# Study Questions on a Nanobody Against an L-PSP Endoribonuclease Family Protein

The target is an L-PSP endoribonuclease family protein from *Rhizoctonia solani*, possibly one domain of it: MRISRARLGTLCVPFRCATLLAHSTLMNWWAFQFPCRCFVMNENRIHLKRANLKRPNIFKPPRCLDNIYIHAMSSLQYSADKGQDEVRRQEFHYSQAVIIGDIVKCSGQGGWDQNNNIDPTNDKRQIDLAFDNVDRVLRNVGLRGWEDVYLVRSYHLDLPGTVEYVSEKFKQRIPGHCPLWTCVGVTVLGDPAMRVEIEVEAYRGKQ

The binder is a nanobody, and its starting sequence is: QVQLQESGGGLVQAGGSLRLSCAASGNIDIDDATGWYRQAPGKEREFVAAIRGVDRLFYADSVKGRFTISRDNAKNTVYLQMNSLKPEDTAVYYCASNQGEYWGQGTQVTVSS

The predicted pose of the binder on its target:
């Protein structure tokens, strides 16, 4: 759950709202029988990325919905993203990880070093760094690292030339189990220097 | 097999310029990047600049605006024009190709104050 719910704890004054009900045929409106409190919830796109882009944000402000039964959703905890990853949150408005029950989902990790530089000439080095970045992101949210990963998606500009190296990294980093894996070739990634990106899901429910 | 030979290093005063050359013998896959790395004493080797294909150019932030990479396919040679040199640019400069499989022997660049 995004921390944005905490920032929006008081969104509008209490008032009696018009009845709205999903699929009401009488009013063509959704109607609820409760006192209305309007909460402004920002919708954030998990995959929104603005590297190199001057595209407008297609965000529309939320509206107050009278008499709509709104189930309180569990707040999701997103990673704080301090240090090396702070720039991605600040400049591109996305998080490196989110905790959903016992599942941790991570944004794709590229081959950037500790200074966020990407070596465009060496796919194996980018893969090594992407694996290290996955560990770092998972440890930042309290997991052990790769040994907690159960699902991997990898994206390659040169899939035939790099897929075996990724498999060897699994053997080295996850000797205790074999995660699910999908790998695909792509024509472009979010930074022109990127040649590989690794997206994981991890399980934190036991030790 | 590919062999890479760097040339053009030397001693230069701060603010000066040098042009490095990386001549290749053998077939280079132009879809792989060819590029320059540098290593100062006691530091890790770092990426400087690279070219992929005919016109995709990459630069480290520390050299953007001062260094220019280019390629002459007829001579099978990649160039690094280094302008506005700083003492921090002092290092051994290496050329690399084919995913880091082939490396030159290095050429020393020394920038004096």
């Amino acid at each position: 759950m995004r921390i944005s719910r905490a920032r929006l704890g008081t969104l509008c004054v209490p008032f009696r709202c018009a009845t709205l009900l999903a699929h009401s045929t009488l009013m063509n409106w959704w109607a609820f029988q409760f006192p209305c409190r309007c909460f402004v919830m920002n919708e954030n796109r998990i995959h929104l990325k603005r590297a190199n882009l001057k595209r407008p944000n297609i965000f529309k402000p939320p509206r107050c919905l009278d008499n709509i039964y709104i189930h309180a959703m569990s707040s999701l905890q997103y990673s704080a993203d301090k240090g090396q990853d702070e720039v991605r949150r600040q400049e591109f408005h996305y998080s490196q990880a989110v905790i959903i029950g016992d599942i941790v989902k991570c944004s794709g990790q590229g081959g950037w070093d500790q200074n966020n530089n990407i070596d465009p000439t060496n796919d194996k080095r980018q893969i090594d760094l992407a694996f290290d970045n996955v560990d770092r992101v998972l440890r930042n949210v309290g997991l052990r690292g790769w040994e907690d990963v159960y699902l991997v998606r990898s994206y390659h500009l040169d899939l035939p030339g790099t897929v075996e190296y990724v498999s060897e990294k699994f053997k080295q980093r996850i000797p205790g189990h074999c995660p699910l894996w999908t790998c695909v070739g792509v024509t472009v990634l979010g930074d022109p220097a990127m040649r590989v990106e690794i997206e994981v899901e991890a399980y934190r429910g036991k030790q | 097999q590919v062999q890479l030979q760097e040339s053009g290093g030397g001693l230069v005063q701060a603010g000066g310029s040098l042009r490095l050359s990386c001549a290749a013998s053998g077939n280079i896959d132009i879809d792989d990047a060819t590029g320059w790395y540098r290593q100062a004493p006691g530091k890790e080797r770092e990426f400087v600049a690279a070219i992929r294909g005919v016109d995709r150019l990459f630069y480290a932030d520390s050299v953007k605006g001062r260094f220019t990479i280019s390629r002459d396919n007829a001579k099978n040679t990649v160039y690094l024009q280094m302008n506005s040199l700083k003492p921090e640019d002092t290092a051994v400069y290496y050329c690399a190709s084919n995913q880091g499989e082939y490396w030159g022997q290095g050429t020393q660049v020394t920038v004096s104050s």

Residues are numbered sequentially along each chain shown, not by an antibody scheme. The site on the target is mostly loop. One stretch runs from D113 to N122 and leads into a helix that includes D123, K124 and R125; a second loop supplies P192, A193 and R195. The surface therefore mixes acids, bases, polar side chains and small greasy patches. All structures and binding outcomes here are computed, not measured, and experiments might disagree. Each candidate is compared with the template, the best design so far, and replaces it only if it is predicted to bind better.

1. Label the candidate with G35S in CDR1 and N98G in CDR3 as gain, loss or neutral for predicted binding. Gain, and a large one. The starting design has no pose that can be trusted, so its contacts at these positions can't be read. In the candidate, the binder's S35 hydrogen-bonds to the target's T121 and packs against it, while G98 has no steady contact. A small hydroxyl side chain plausibly suits the polar T121, but the two swaps come together, so neither earns the credit alone. Both enter the template.

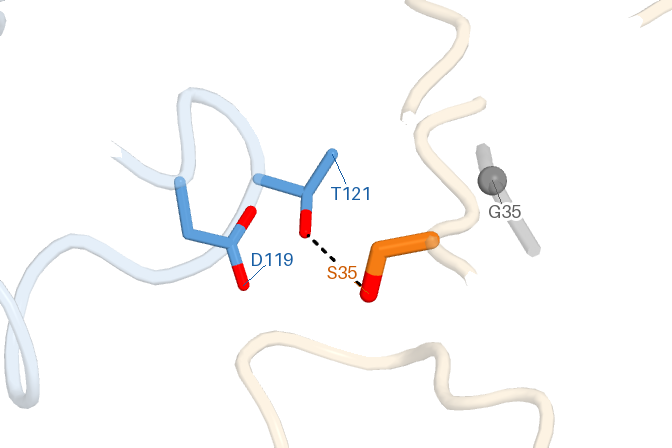
Close-up of G35S with target residues D119 and T121; the old side chain is gray, the new one orange and the target blue. Each close-up shows one of several predicted models, with close polar atoms joined by dashes; the text goes by what most predictions agree on, which may be fewer bonds.

2. Do A50L and I51K, neighbors in CDR2, make this binder a better predicted binder? No, a far worse one. In the template, A50 packs on the target's P120 and I51 only grazes T121. The candidate has no reliable pose, so its new contacts are unknown. One possible reason is bulk: leucine is larger than alanine where A50 meets P120. The lysine may matter too, and this pair can't separate them. The template keeps A50 and I51.

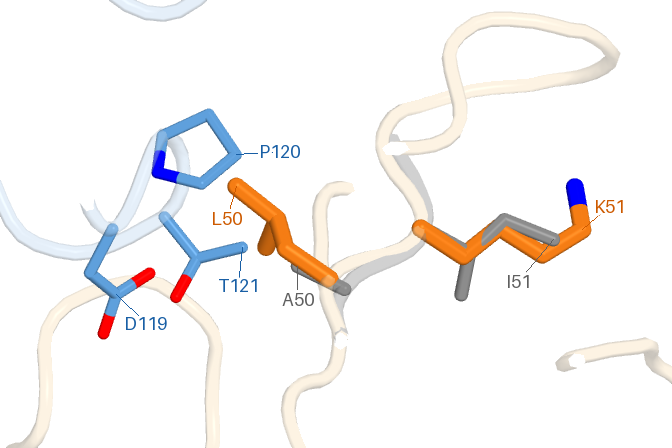
Close-up of A50L and I51K, the variant laid onto the template's pose, with target residues D119, P120 and T121.

3. Are R52S and F58W, both in CDR2, expected to be affinity-enhancing or affinity-reducing? Expected to be reducing. R52 starts with a side-chain hydrogen bond to the backbone of the target's P120 and packing on that proline, though its positive charge lies near R195. S52 has no steady contact. F58 packs on P120, P192 and A193; W58 keeps P120, adds T121 and loses the other two. Elsewhere, S35 trades T121 for D119 as its hydrogen-bond partner, and Y37 now packs on R125 instead of hydrogen-bonding to it. The lost greasy contact with P192 and A193 may contribute, but the swaps aren't separated. The template stands.

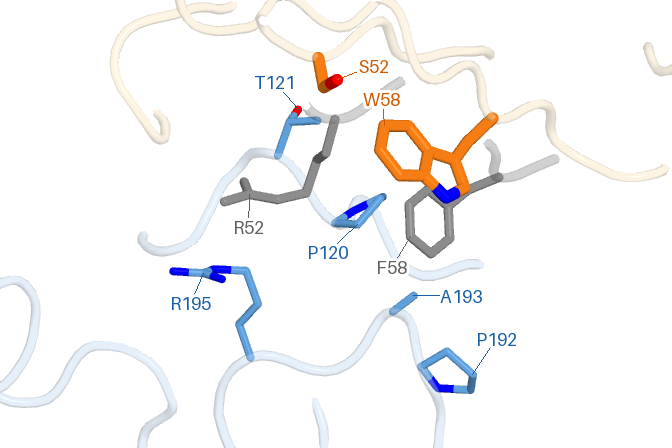
Close-up of F58W and R52S with target residues P120, T121, P192, A193 and R195.

4. Is predicted binding to the target enhanced by the A33G variant, a single swap in CDR1? Yes, enhanced. A33 packs on the target's T121, whereas G33 hardly meets it. S35 also stops packing on T121 and R52 stops packing on P120, while Y37 gains packing on R125. On balance, these contacts don't explain the improvement. Glycine's smaller size may ease the fit beside T121, but that is only an inference. G33 joins the template.

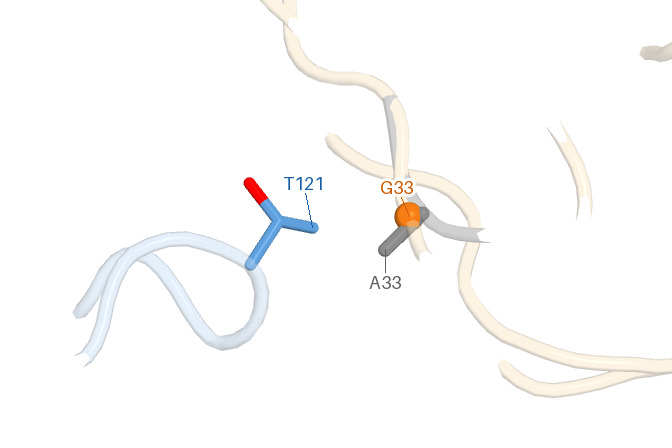
Close-up of A33G, the old binder laid onto the new pose, with target residue T121.

5. Label the S35Y variant, a single CDR1 swap, as gain, loss or neutral for predicted binding. Loss, and a large one. S35 hydrogen-bonds to the target's T121 in the template; with Y35, no dependable pose remains. Tyrosine also has a hydroxyl, so polarity alone doesn't secure this position. Its much larger ring is probably too big for the space that serine fills. S35 stays.

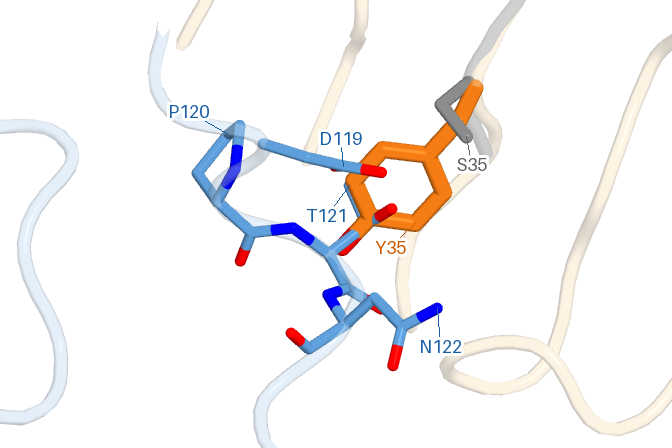
Close-up of S35Y, the variant laid onto the template's pose, with target residues D119, P120, T121 and N122.

6. Do G33Q in CDR1 and Q99Y in CDR3 make this binder a better predicted binder? No, a much worse one. G33 makes only slight contact with the target's T121. Q99 does more: it packs on N122 and D123, and its side chain hydrogen-bonds to the backbone of D123. The candidate's pose is too uncertain to show what Q33 and Y99 do. Both new side chains are larger, so crowding is a reasonable suspicion, but the pair doesn't say at which position. Neither swap is kept.

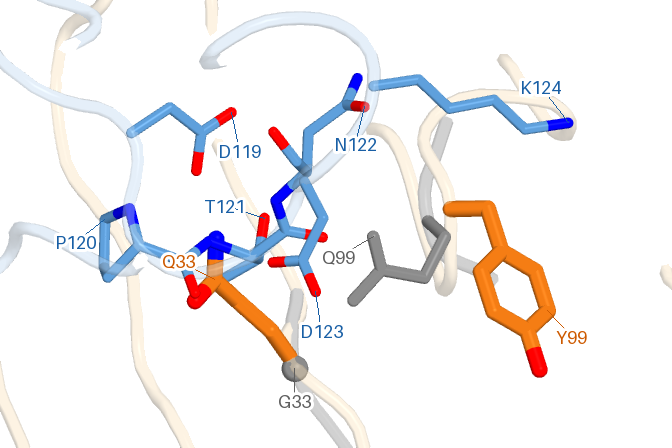
Close-up of Q99Y and G33Q, the variant laid onto the template's pose, with target residues D119, P120, T121, N122, D123 and K124.

7. Are S35G in CDR1 and G100Q in CDR3 expected to be affinity-enhancing or affinity-reducing? Expected to be reducing. G35 loses serine's hydrogen bond to the target's T121 and barely meets that residue. Meanwhile Q100 gains hydrogen bonds to D119, T121 and N122 and packs on N122, where G100 made only faint contact. Y37 switches its hydrogen bond from R125 to T121 and stops packing on R125, and E46 loses its hydrogen bond to N115. The new polar contacts may not repay these losses. The template is unchanged.

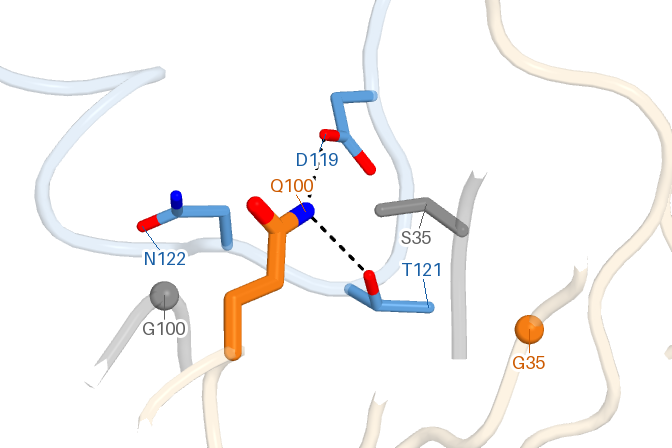
Close-up of G100Q and S35G with target residues D119, T121 and N122.

8. Is predicted binding to the target enhanced by the variant with G33F in CDR1 and Q99F in CDR3? No, greatly diminished. The template's G33 lightly touches the target's T121, and Q99 packs on N122 and D123 while hydrogen-bonding to the backbone of D123. No trustworthy pose shows what replaces them. Phenylalanine can't make glutamine's side-chain hydrogen bond, which may be part of the problem, though F33 could be equally to blame. G33 and Q99 remain.

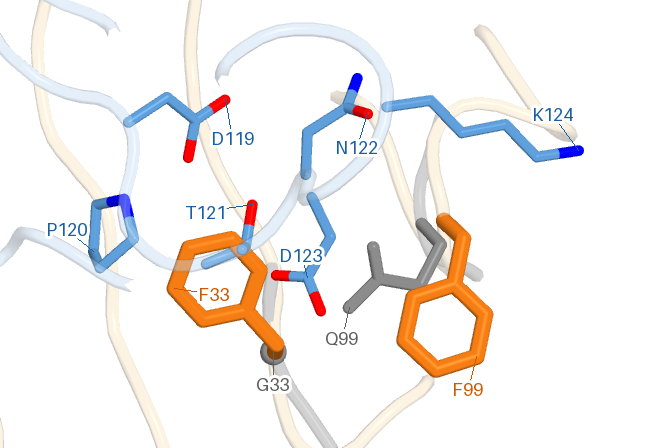
Close-up of Q99F and G33F, the variant laid onto the template's pose, with target residues D119, P120, T121, N122, D123 and K124.

9. Label the candidate with S35N in CDR1 and I51L in CDR2 as gain, loss or neutral for predicted binding. Loss, and a large one. S35 gives up its place beside the target's T121, where it makes a hydrogen bond, and I51 gives up a slight contact with the same residue. The variant has no pose firm enough to read. Asparagine is polar but larger than serine, so size may again be the difficulty at position 35. The paired swap leaves that unproven, and the template holds.

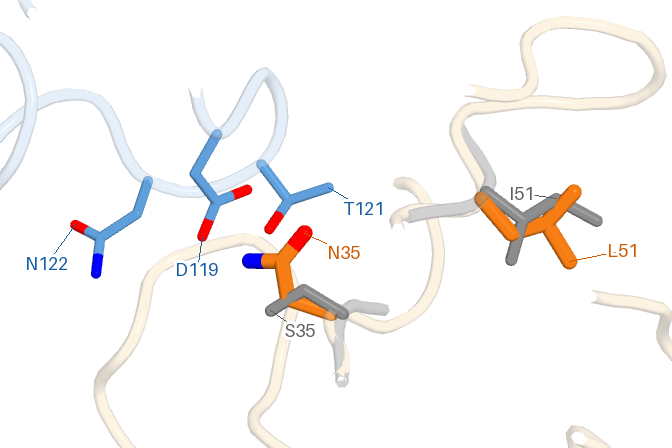
Close-up of S35N and I51L, the variant laid onto the template's pose, with target residues D119, T121 and N122.

10. Do I51L and R52P, side by side in CDR2, make this binder a better predicted binder? No, it's about the same. L51 touches the target's T121 as lightly as I51 did. R52 loses its side-chain hydrogen bond to the backbone of P120 and its packing on R195, but also the nearby like charge of R195; P52 packs on P120 instead. Q99 gains a hydrogen bond to the backbone of T121, while R56 loses one to the backbone of P192. The gains and losses plausibly offset each other. With no predicted improvement, neither swap is carried forward.

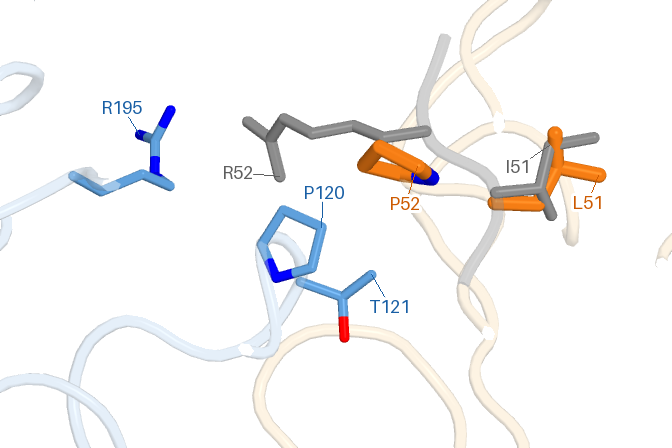
Close-up of R52P and I51L with target residues P120, T121 and R195.

11. Are R56E in CDR2 and E101R in CDR3 expected to be affinity-enhancing or affinity-reducing? Expected to be enhancing. R56 hydrogen-bonds through its side chain to the backbone of the target's P192, and E56 has no steady contact. Position 101 has none before or after. Elsewhere, Q99 gains a hydrogen bond to the backbone of T121, and R52 stops packing on R195. The contacts don't clearly account for the improvement, nor do they show which charge reversal matters. Both E56 and R101 enter the template.

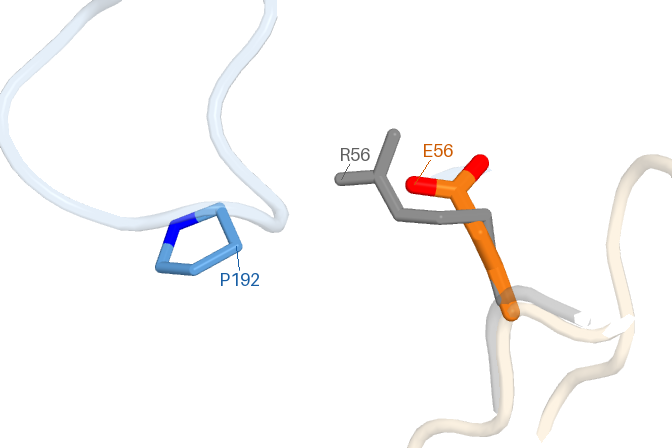
Close-up of R56E with target residue P192.

12. Is predicted binding to the target enhanced by the variant with D32E and S35G, both in CDR1? No, strongly diminished. Neither D32 nor E32 has a steady contact. S35, which in the current template hydrogen-bonds to the target's D119, becomes a glycine with no steady contact. Y37 loses its hydrogen bond to R125 and its packing there, gaining a hydrogen bond to T121. Glycine has no side chain to replace serine's hydrogen bond, so S35G is the likelier culprit, though D32E isn't tested alone. The template keeps D32 and S35.

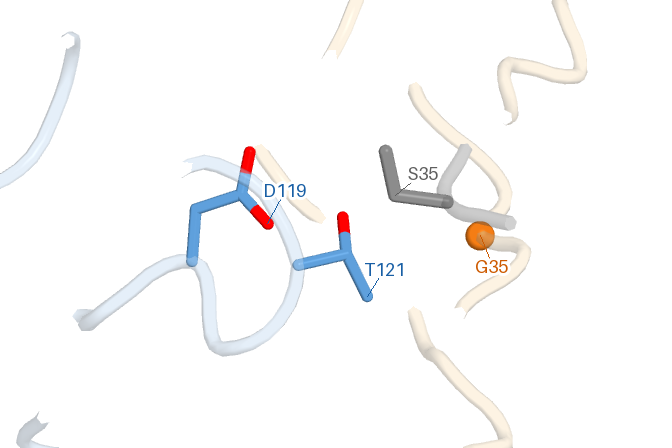
Close-up of S35G with target residues D119 and T121.

13. Label the candidate with A50V and I51S in CDR2 as gain, loss or neutral for predicted binding. Loss, and a large one. The whole pose shifts. A50 packs on the target's P120, but V50 packs on T121; I51's light touch on T121 disappears with S51. Y37 exchanges its hydrogen bond to R125 for one to N122, and F47 no longer packs on P120. S35 now hydrogen-bonds to T121. Valine's extra bulk may disturb the fit at P120, but the serine swap can't be excluded. The template doesn't change.

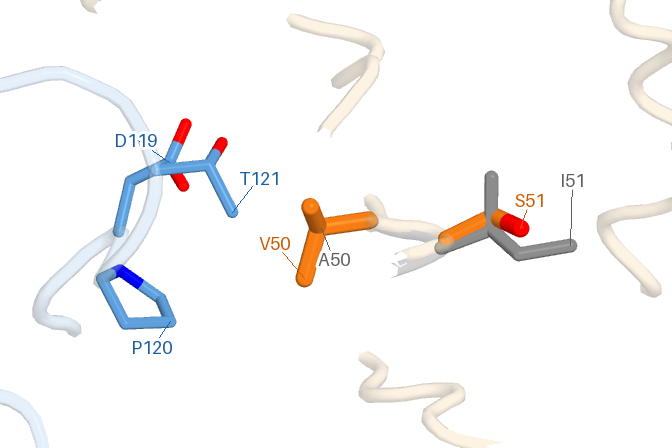
Close-up of A50V and I51S, the old binder laid onto the new pose, with target residues D119, P120 and T121.

14. Does Q99D, a single swap in CDR3, make this binder a better predicted binder? No, a worse one. Q99 packs on the target's N122 and D123, and its side chain hydrogen-bonds to the backbones of T121 and D123. D99 still packs on N122 and bonds to the backbone of D123, but loses the bond to T121. It also brings a negative charge close to D123, and repulsion between the two acids is a likely cost. Q99 is retained.

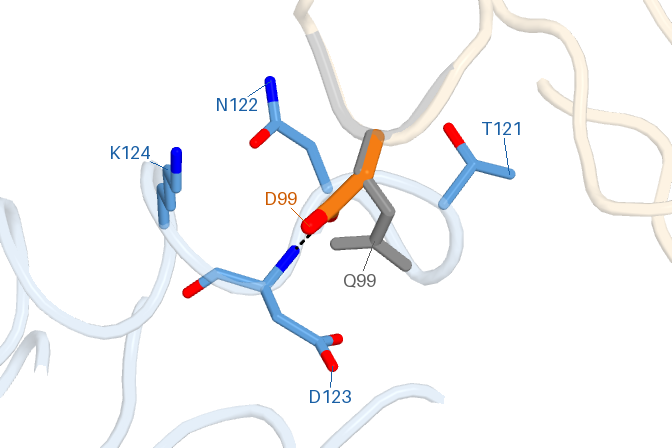
Close-up of Q99D, the old binder laid onto the new pose, with target residues T121, N122, D123 and K124.

15. Are R52I and F58D, both in CDR2, expected to be affinity-enhancing or affinity-reducing? Expected to be strongly reducing. In the template, R52 hydrogen-bonds through its side chain to the backbone of the target's P120, despite the nearby charge of R195, and F58 packs on P120, P192 and A193. The candidate gives no pose worth reading. A charged aspartate is a poor substitute for phenylalanine on that greasy patch, which may explain much of the loss, but R52I could add to it. The template stands.

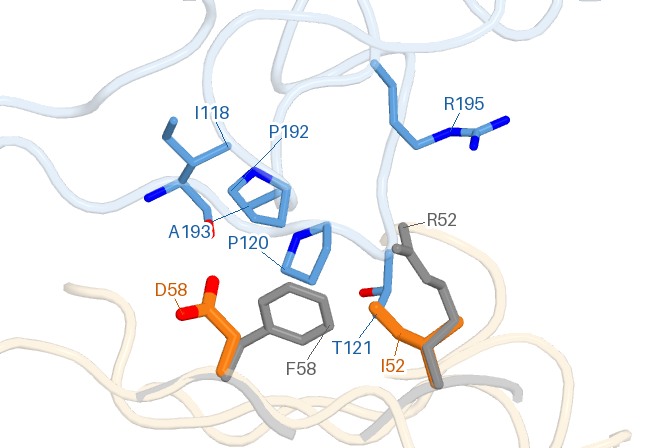
Close-up of R52I and F58D, the variant laid onto the template's pose, with target residues I118, P120, T121, P192, A193 and R195.

The best design overall is the template formed at question 11, which carries A33G, G35S, R56E, N98G and E101R. It is predicted to bind far better than the start, and its sequence is: QVQLQESGGGLVQAGGSLRLSCAASGNIDIDDGTSWYRQAPGKEREFVAAIRGVDELFYADSVKGRFTISRDNAKNTVYLQMNSLKPEDTAVYYCASGQGRYWGQGTQVTVSS

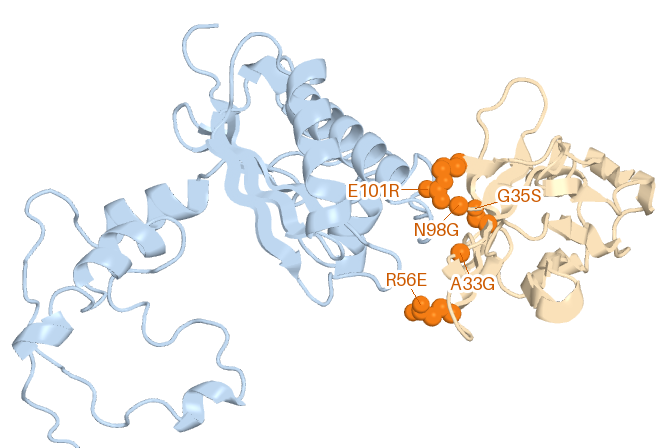
The whole final complex, with the target pale blue, the binder pale orange and the side chains that differ from the start shown as orange spheres.

What does this target want from a binder? The predictions favor a small hydroxyl side chain at position 35, where serine reaches D119; tyrosine alone fails there, and candidates with glycine or asparagine also fare worse. Beside it, Y37 meets D119 and R125, and F47 packs on N117, D119 and P120, though neither is swapped directly. Position 33 favors glycine over alanine, and larger residues appear only in failing pairs. Position 50 seems to want small alanine against P120, and position 58 an aromatic phenylalanine against P120, P192 and A193, but both lessons rest on paired swaps. At position 99, an uncharged, polar glutamine suits the backbones of T121 and D123, while an acid beside D123 is best avoided. R52 looks more replaceable, since a pair containing proline there is predicted to do about as well. The benefit of E56 and R101 remains unexplained, so it is a result to note rather than a rule to copy.